Student: What surface does this minibinder cover on its target, an Activator of Hsp90 ATPase homologue 1/2-like C-terminal domain-containing protein from Chitinophagaceae?

The target sequence is MNNHFDWSRFVVRINIDAPAQKLYSSWATSEGMETWFLRLCEYTTKGGKLLAHPDSASKGDRYKFLWHGWPDETVEFGEIMEANGTDMFKFSFGKAGHCTVRILPSGKEQIVELEQDSIPTDEEGKALFHIGCKTGWTFYLANLKSMMEGEIDLRNRDVSLQNMLNS

The starting binder is MLELVRIGMPSYEFNGVKIQTYFYRNDDNTVSMVLVIRRGDLKISVFDQDPIPAEEVRDVLDLYKKRRR

Tutor: Its strands and helix cover a helical stretch of the target, roughly Glu123 to Phe139, along with segments near both ends of the chain. Everything said here about structure and binding is computed, not measured.

Student: The starting binder is our parent sequence. How does Arg67Leu rank against it?

Tutor: Above it in predicted binding, so it becomes the parent sequence. This helix position gives up a salt bridge with target Glu124 but still rests on Leu128, suggesting that nonpolar contact is enough here.

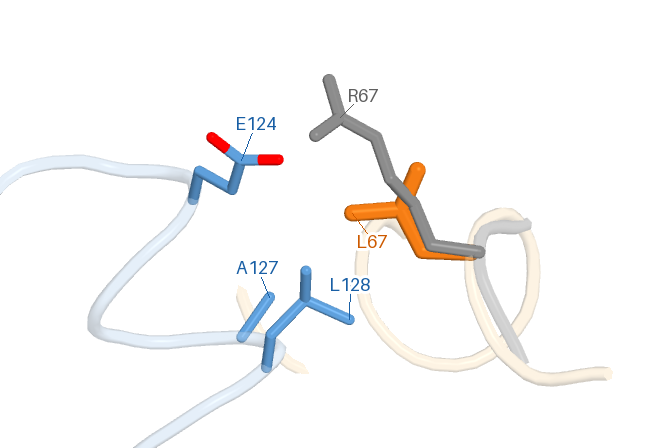
Arg67Leu near target Glu124, Ala127 and Leu128, with the old side chain gray, the new one orange and target residues blue. The close-ups each come from a single predicted structure, whose polar contacts are dashed; only those that persist from model to model count as bonds in the text.

Student: Suppose I claim that Ile19Phe, Leu35Ile and Ile44Trp together leave binding about equal.

Tutor: False; predicted binding is far worse, with no reliable placement of the binder. In the parent sequence, strand residues 19 and 35 touch target Phe139 and Leu165, while 44 touches Lys145. Two added aromatics may crowd this face, but no mutation is isolated.

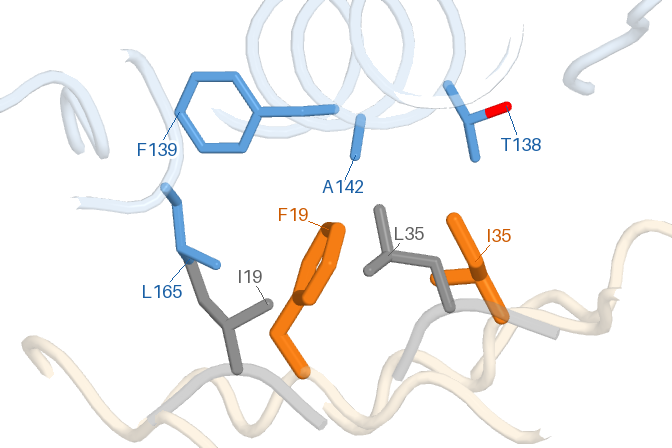
Ile19Phe and Leu35Ile with target Thr138, Phe139, Ala142 and Leu165.

Student: If the parent sequence acquires Asp50Ser and Ile52Lys, which way does binding move?

Tutor: Sharply downward in the prediction, and the pose becomes uncertain. The binder's Asp50 pairs with target Arg9 and hydrogen-bonds to Val11's backbone, while Ile52 lies on Phe5 and Trp7. Removing that charge pair or putting lysine against aromatics could each hurt this loop.

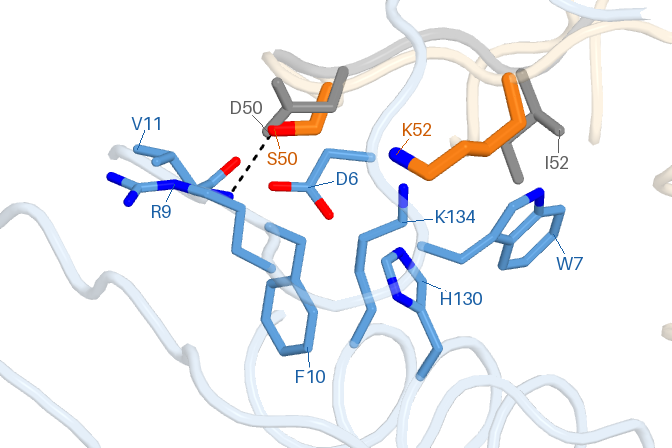
Ile52Lys and Asp50Ser with target Trp7, Arg9 and Val11.

Student: Is it correct that Arg39Asp with Leu42Val outperforms the parent sequence?

Tutor: Incorrect; it is predicted to underperform. On the binder's strands, Arg39 leans on target Ile152, a contact the short aspartate loses, and neither residue at 42 makes lasting contact. Reach at 39 may matter.

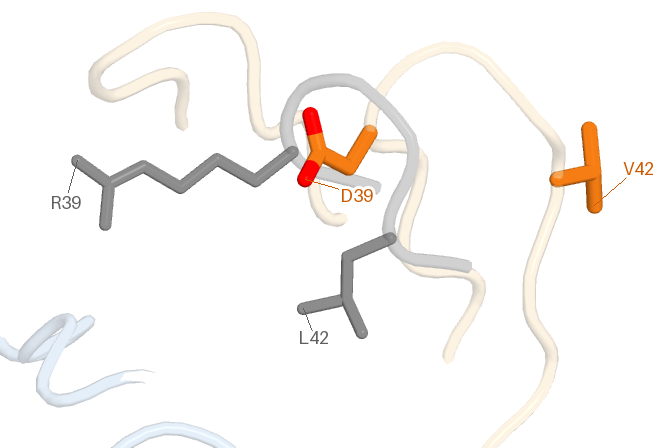
Arg39Asp and Leu42Val, with the old binder laid onto the new pose.

Student: True or false: Asn15Gln favors binding.

Tutor: False; predicted binding is essentially unaffected, so the parent sequence stays. This loop asparagine has no consistent partner, and the longer glutamine only grazes target Ile152.

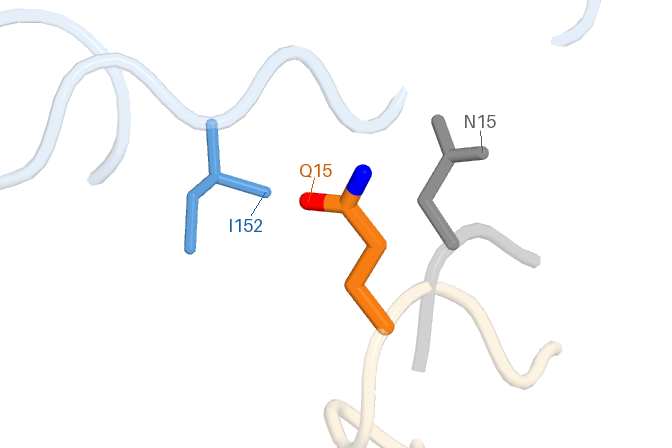
Asn15Gln beside target Ile152.

Student: Where does Ile44Leu with Glu55Leu and Glu56Arg rank?

Tutor: Far below the parent sequence in predicted binding, without a dependable pose. Originally Ile44 touches target Lys145, and on the binder's helix Glu56 hydrogen-bonds to target Trp7 while Glu55 has no steady partner. Reversing the charge at 56 is one plausible cause.

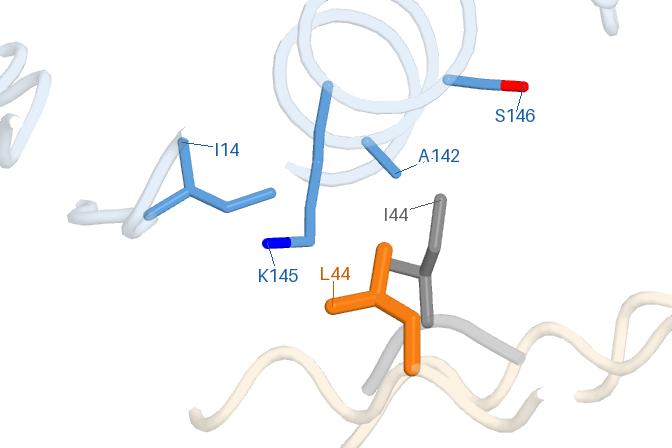
Ile44Leu with target Ile14, Ala142, Lys145 and Ser146.

Student: Is it true that Glu55Gln with Leu63His binds about as well as the parent sequence?

Tutor: No, it is predicted to bind worse. Position 55 stays out of contact, while histidine at 63 keeps target Ala127 but loses Glu123. The more polar ring may fit between the two helices less well than leucine.

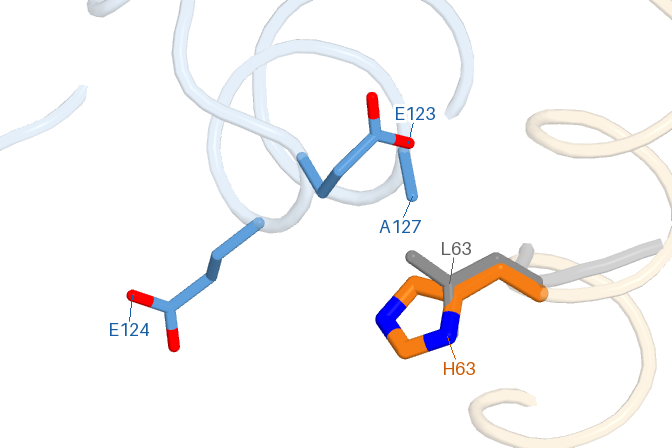
Leu63His with target Glu123, Glu124 and Ala127.

Student: Which direction do Ile44Tyr and Leu67Ile take binding?

Tutor: Downward, the prediction says. Tyrosine loses isoleucine's contact with target Lys145, while the binder's Ile67 keeps Leu128 and adds Ala127. That points tentatively to 44, though a beta-branched residue at 67 also suits a helix less well.

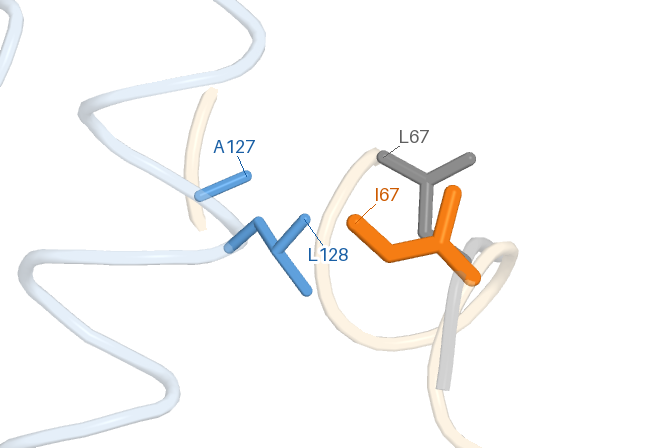
Leu67Ile with target Ala127 and Leu128.

Student: Does Tyr12Ile with Val60Arg outperform the parent sequence?

Tutor: No, its predicted binding is weaker. Loop position 12 still touches target Met164 and Leu165. Arginine replaces a helix valine nestled against target Trp7, Lys126 and Ala127; it gains a salt bridge with Glu123 but brings positive charge close to Lys126, which may offset the gain.

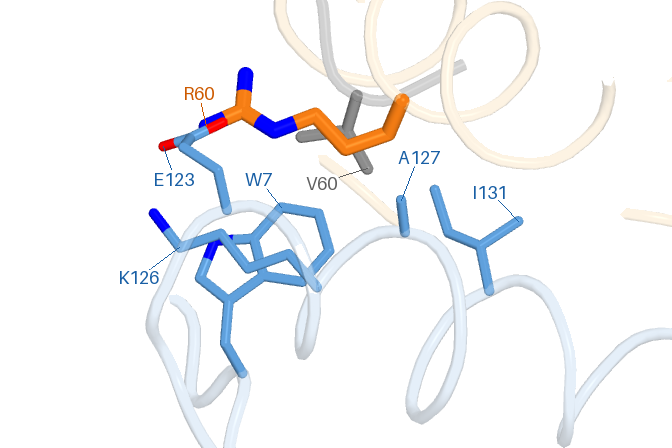
Val60Arg with target Trp7, Glu123, Lys126, Ala127 and Ile131.

Student: True or false: Phe14Ser, Ile19Val and Leu35Gln together favor binding.

Tutor: True, as modelled, and all three enter the parent sequence. Loop serine trades phenylalanine's broad packing for hydrogen bonds to target Asn156 and Asn166. Valine keeps target Phe139 but loses Leu165. Glutamine still lies against Thr138 and Phe139 and adds hydrogen bonds to the backbone of Thr135 and Phe139. Well-paired polar groups seem able to replace nonpolar bulk, though the credit is shared.

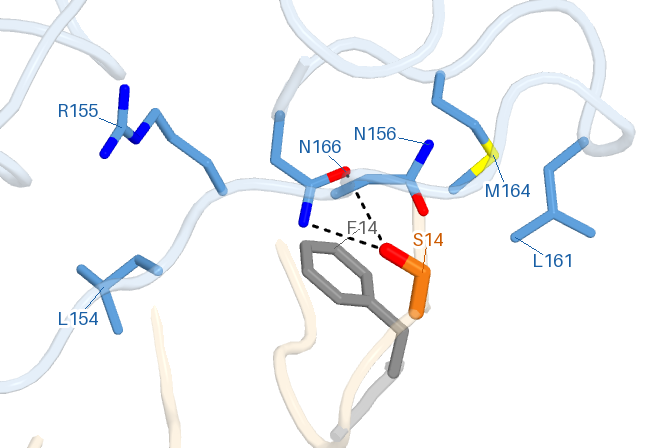
Phe14Ser with target Leu154, Asn156, Met164 and Asn166.

Student: How do Tyr12Lys and Val36Asn rank against that new parent sequence?

Tutor: Above it in predicted binding, and both are kept. Lysine loses tyrosine's contacts with target Asn163, Met164 and Leu165, and strand position 36 has no steady contact either way, so direct contacts don't explain it. The binder's Asn15 does gain hydrogen bonds to the backbone of target Asp153 and Arg155, perhaps because its loop resettles.

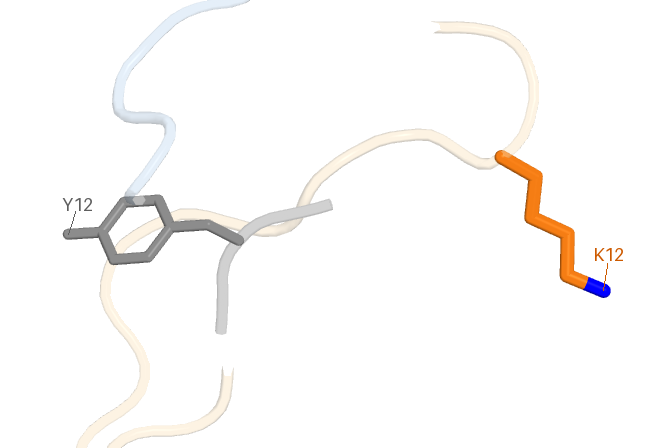
Tyr12Lys, with the old binder laid onto the new pose.

Student: My claim is that Glu55Met with Leu67Phe leaves binding about equal.

Tutor: False; it is predicted to bind better and becomes the parent sequence. Methionine just brushes target Asn3, while position 67 shifts from target Leu128 to Gly132 and Thr135. Glycine's lack of a side chain may leave room for the ring, though its own contribution is uncertain.

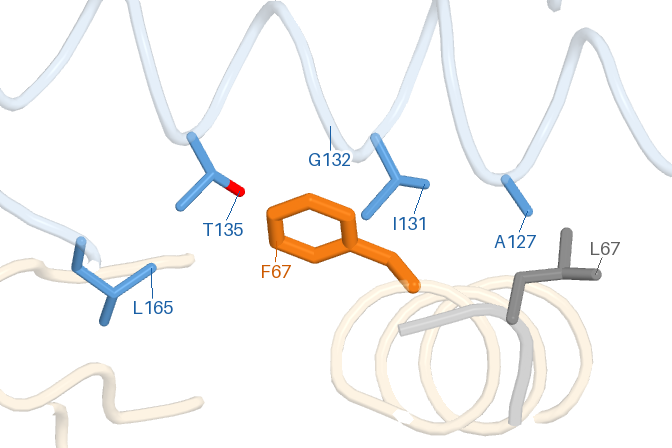
Leu67Phe with target Ile131, Gly132 and Thr135.

Student: If we add Asp48Asn and Leu63Lys, where does binding go?

Tutor: Steeply downward, by prediction. The loop's salt bridge with target Lys134 becomes a hydrogen bond. Lysine at 63 pairs with target Glu123 but abandons leucine's packing on Trp7, Lys126 and Ala127. Either loss could matter.

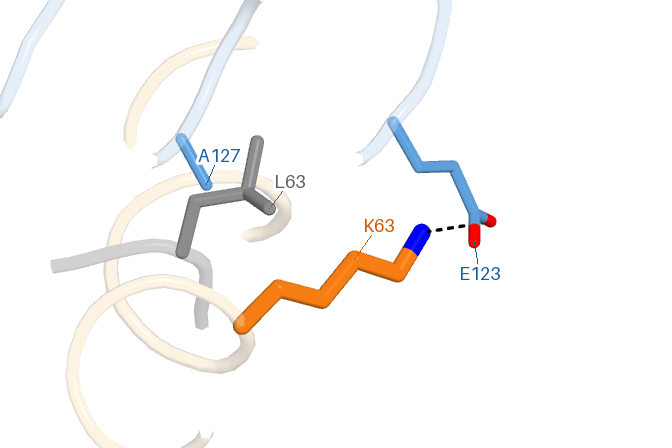
Leu63Lys with target Glu123 and Ala127.

Student: Is it correct that Leu63Lys with Arg68Asn beats the parent sequence?

Tutor: Incorrect; its predicted binding is far weaker. Lysine makes the same trade, and at the helix end asparagine keeps only a backbone hydrogen bond to target Asn163, losing arginine's other bonds there and its contact with Leu165. Leu63Lys is common to both setbacks, so it is suspect, though never tested alone.

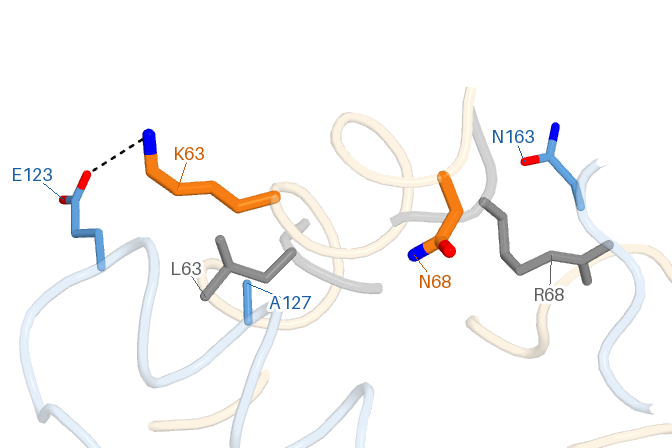
Leu63Lys and Arg68Asn with target Glu123, Ala127 and Asn163.

Student: True or false: Asp48Asn, Pro51Arg and Asp62Ala together favor binding.

Tutor: False; they are predicted to disfavor it strongly, leaving no trustworthy pose. Of the three original residues, only Asp48 steadily engages the target, at Lys134. Its charge may matter, but replacing Pro51 could also loosen the loop.

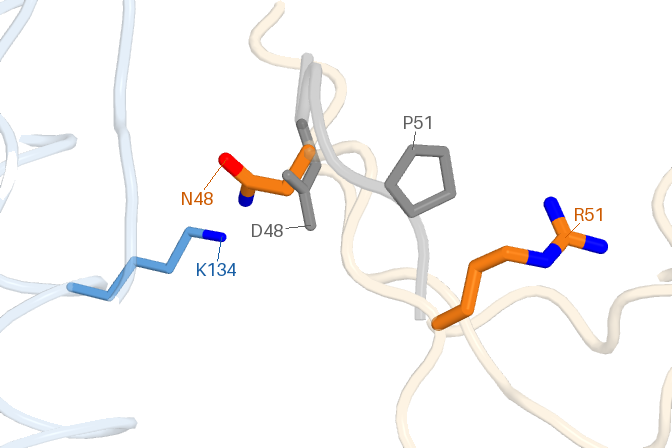
Asp48Asn and Pro51Arg with target Lys134.

Student: How does Arg39Lys with Phe67Leu rank?

Tutor: Level in predicted binding, so the parent sequence stands. Lysine keeps target Leu154 but loses Ile152, and leucine returns from Gly132 and Thr135 to Leu128. Both positions appear to tolerate similar side chains.

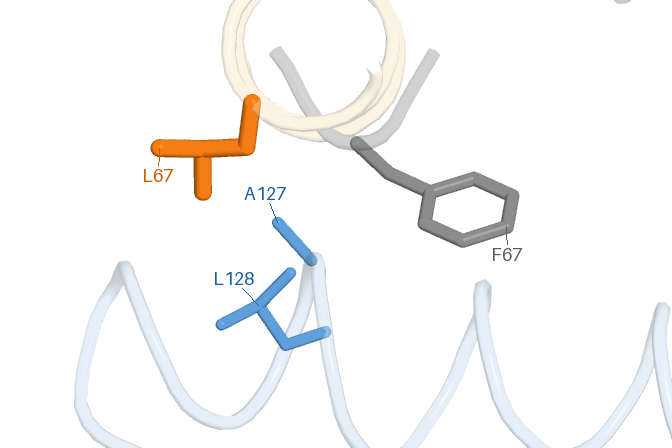
Phe67Leu with target Ala127 and Leu128.

Student: Which design is best overall?

Tutor: The one from the Glu55Met and Leu67Phe round, which also carries Tyr12Lys, Phe14Ser, Ile19Val, Leu35Gln and Val36Asn. It is predicted to bind far better than the starting binder, with a confidently modelled interface.

Its sequence is MLELVRIGMPSKESNGVKVQTYFYRNDDNTVSMVQNIRRGDLKISVFDQDPIPAMEVRDVLDLYKKFRR

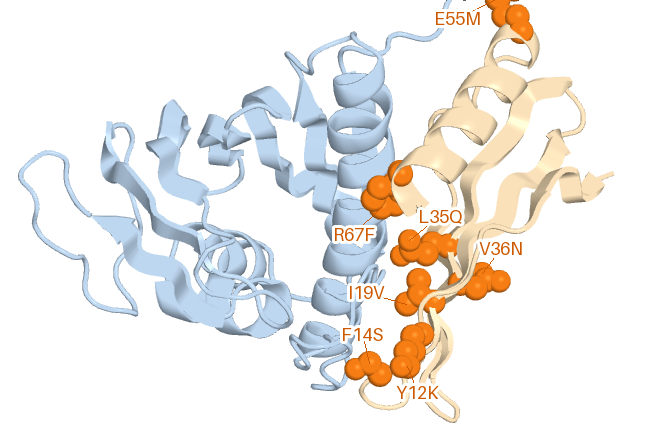
The whole final complex, with the target pale blue, the binder pale orange and side chains that differ from the start as orange spheres.

Student: So what does this target want from a binder?

Tutor: The predictions favor nonpolar side chains at binder positions 52, 60 and 63, against target Phe5, Trp7 and Ala127, with leucine or phenylalanine at 67 and isoleucine at 44. They favor Ser14, Asn15 and Gln35 for hydrogen bonding, Asp48 opposite target Lys134, Arg68 against target Asn163, and a long side chain at 39.

Most of this is inferred from combined mutations. With that caution, the predictions argue against bulky aromatics at 19 and 44, removing the acids at 48, 50 or 56, and positive charges at 52, 60 or 63, even where they offer a new salt bridge.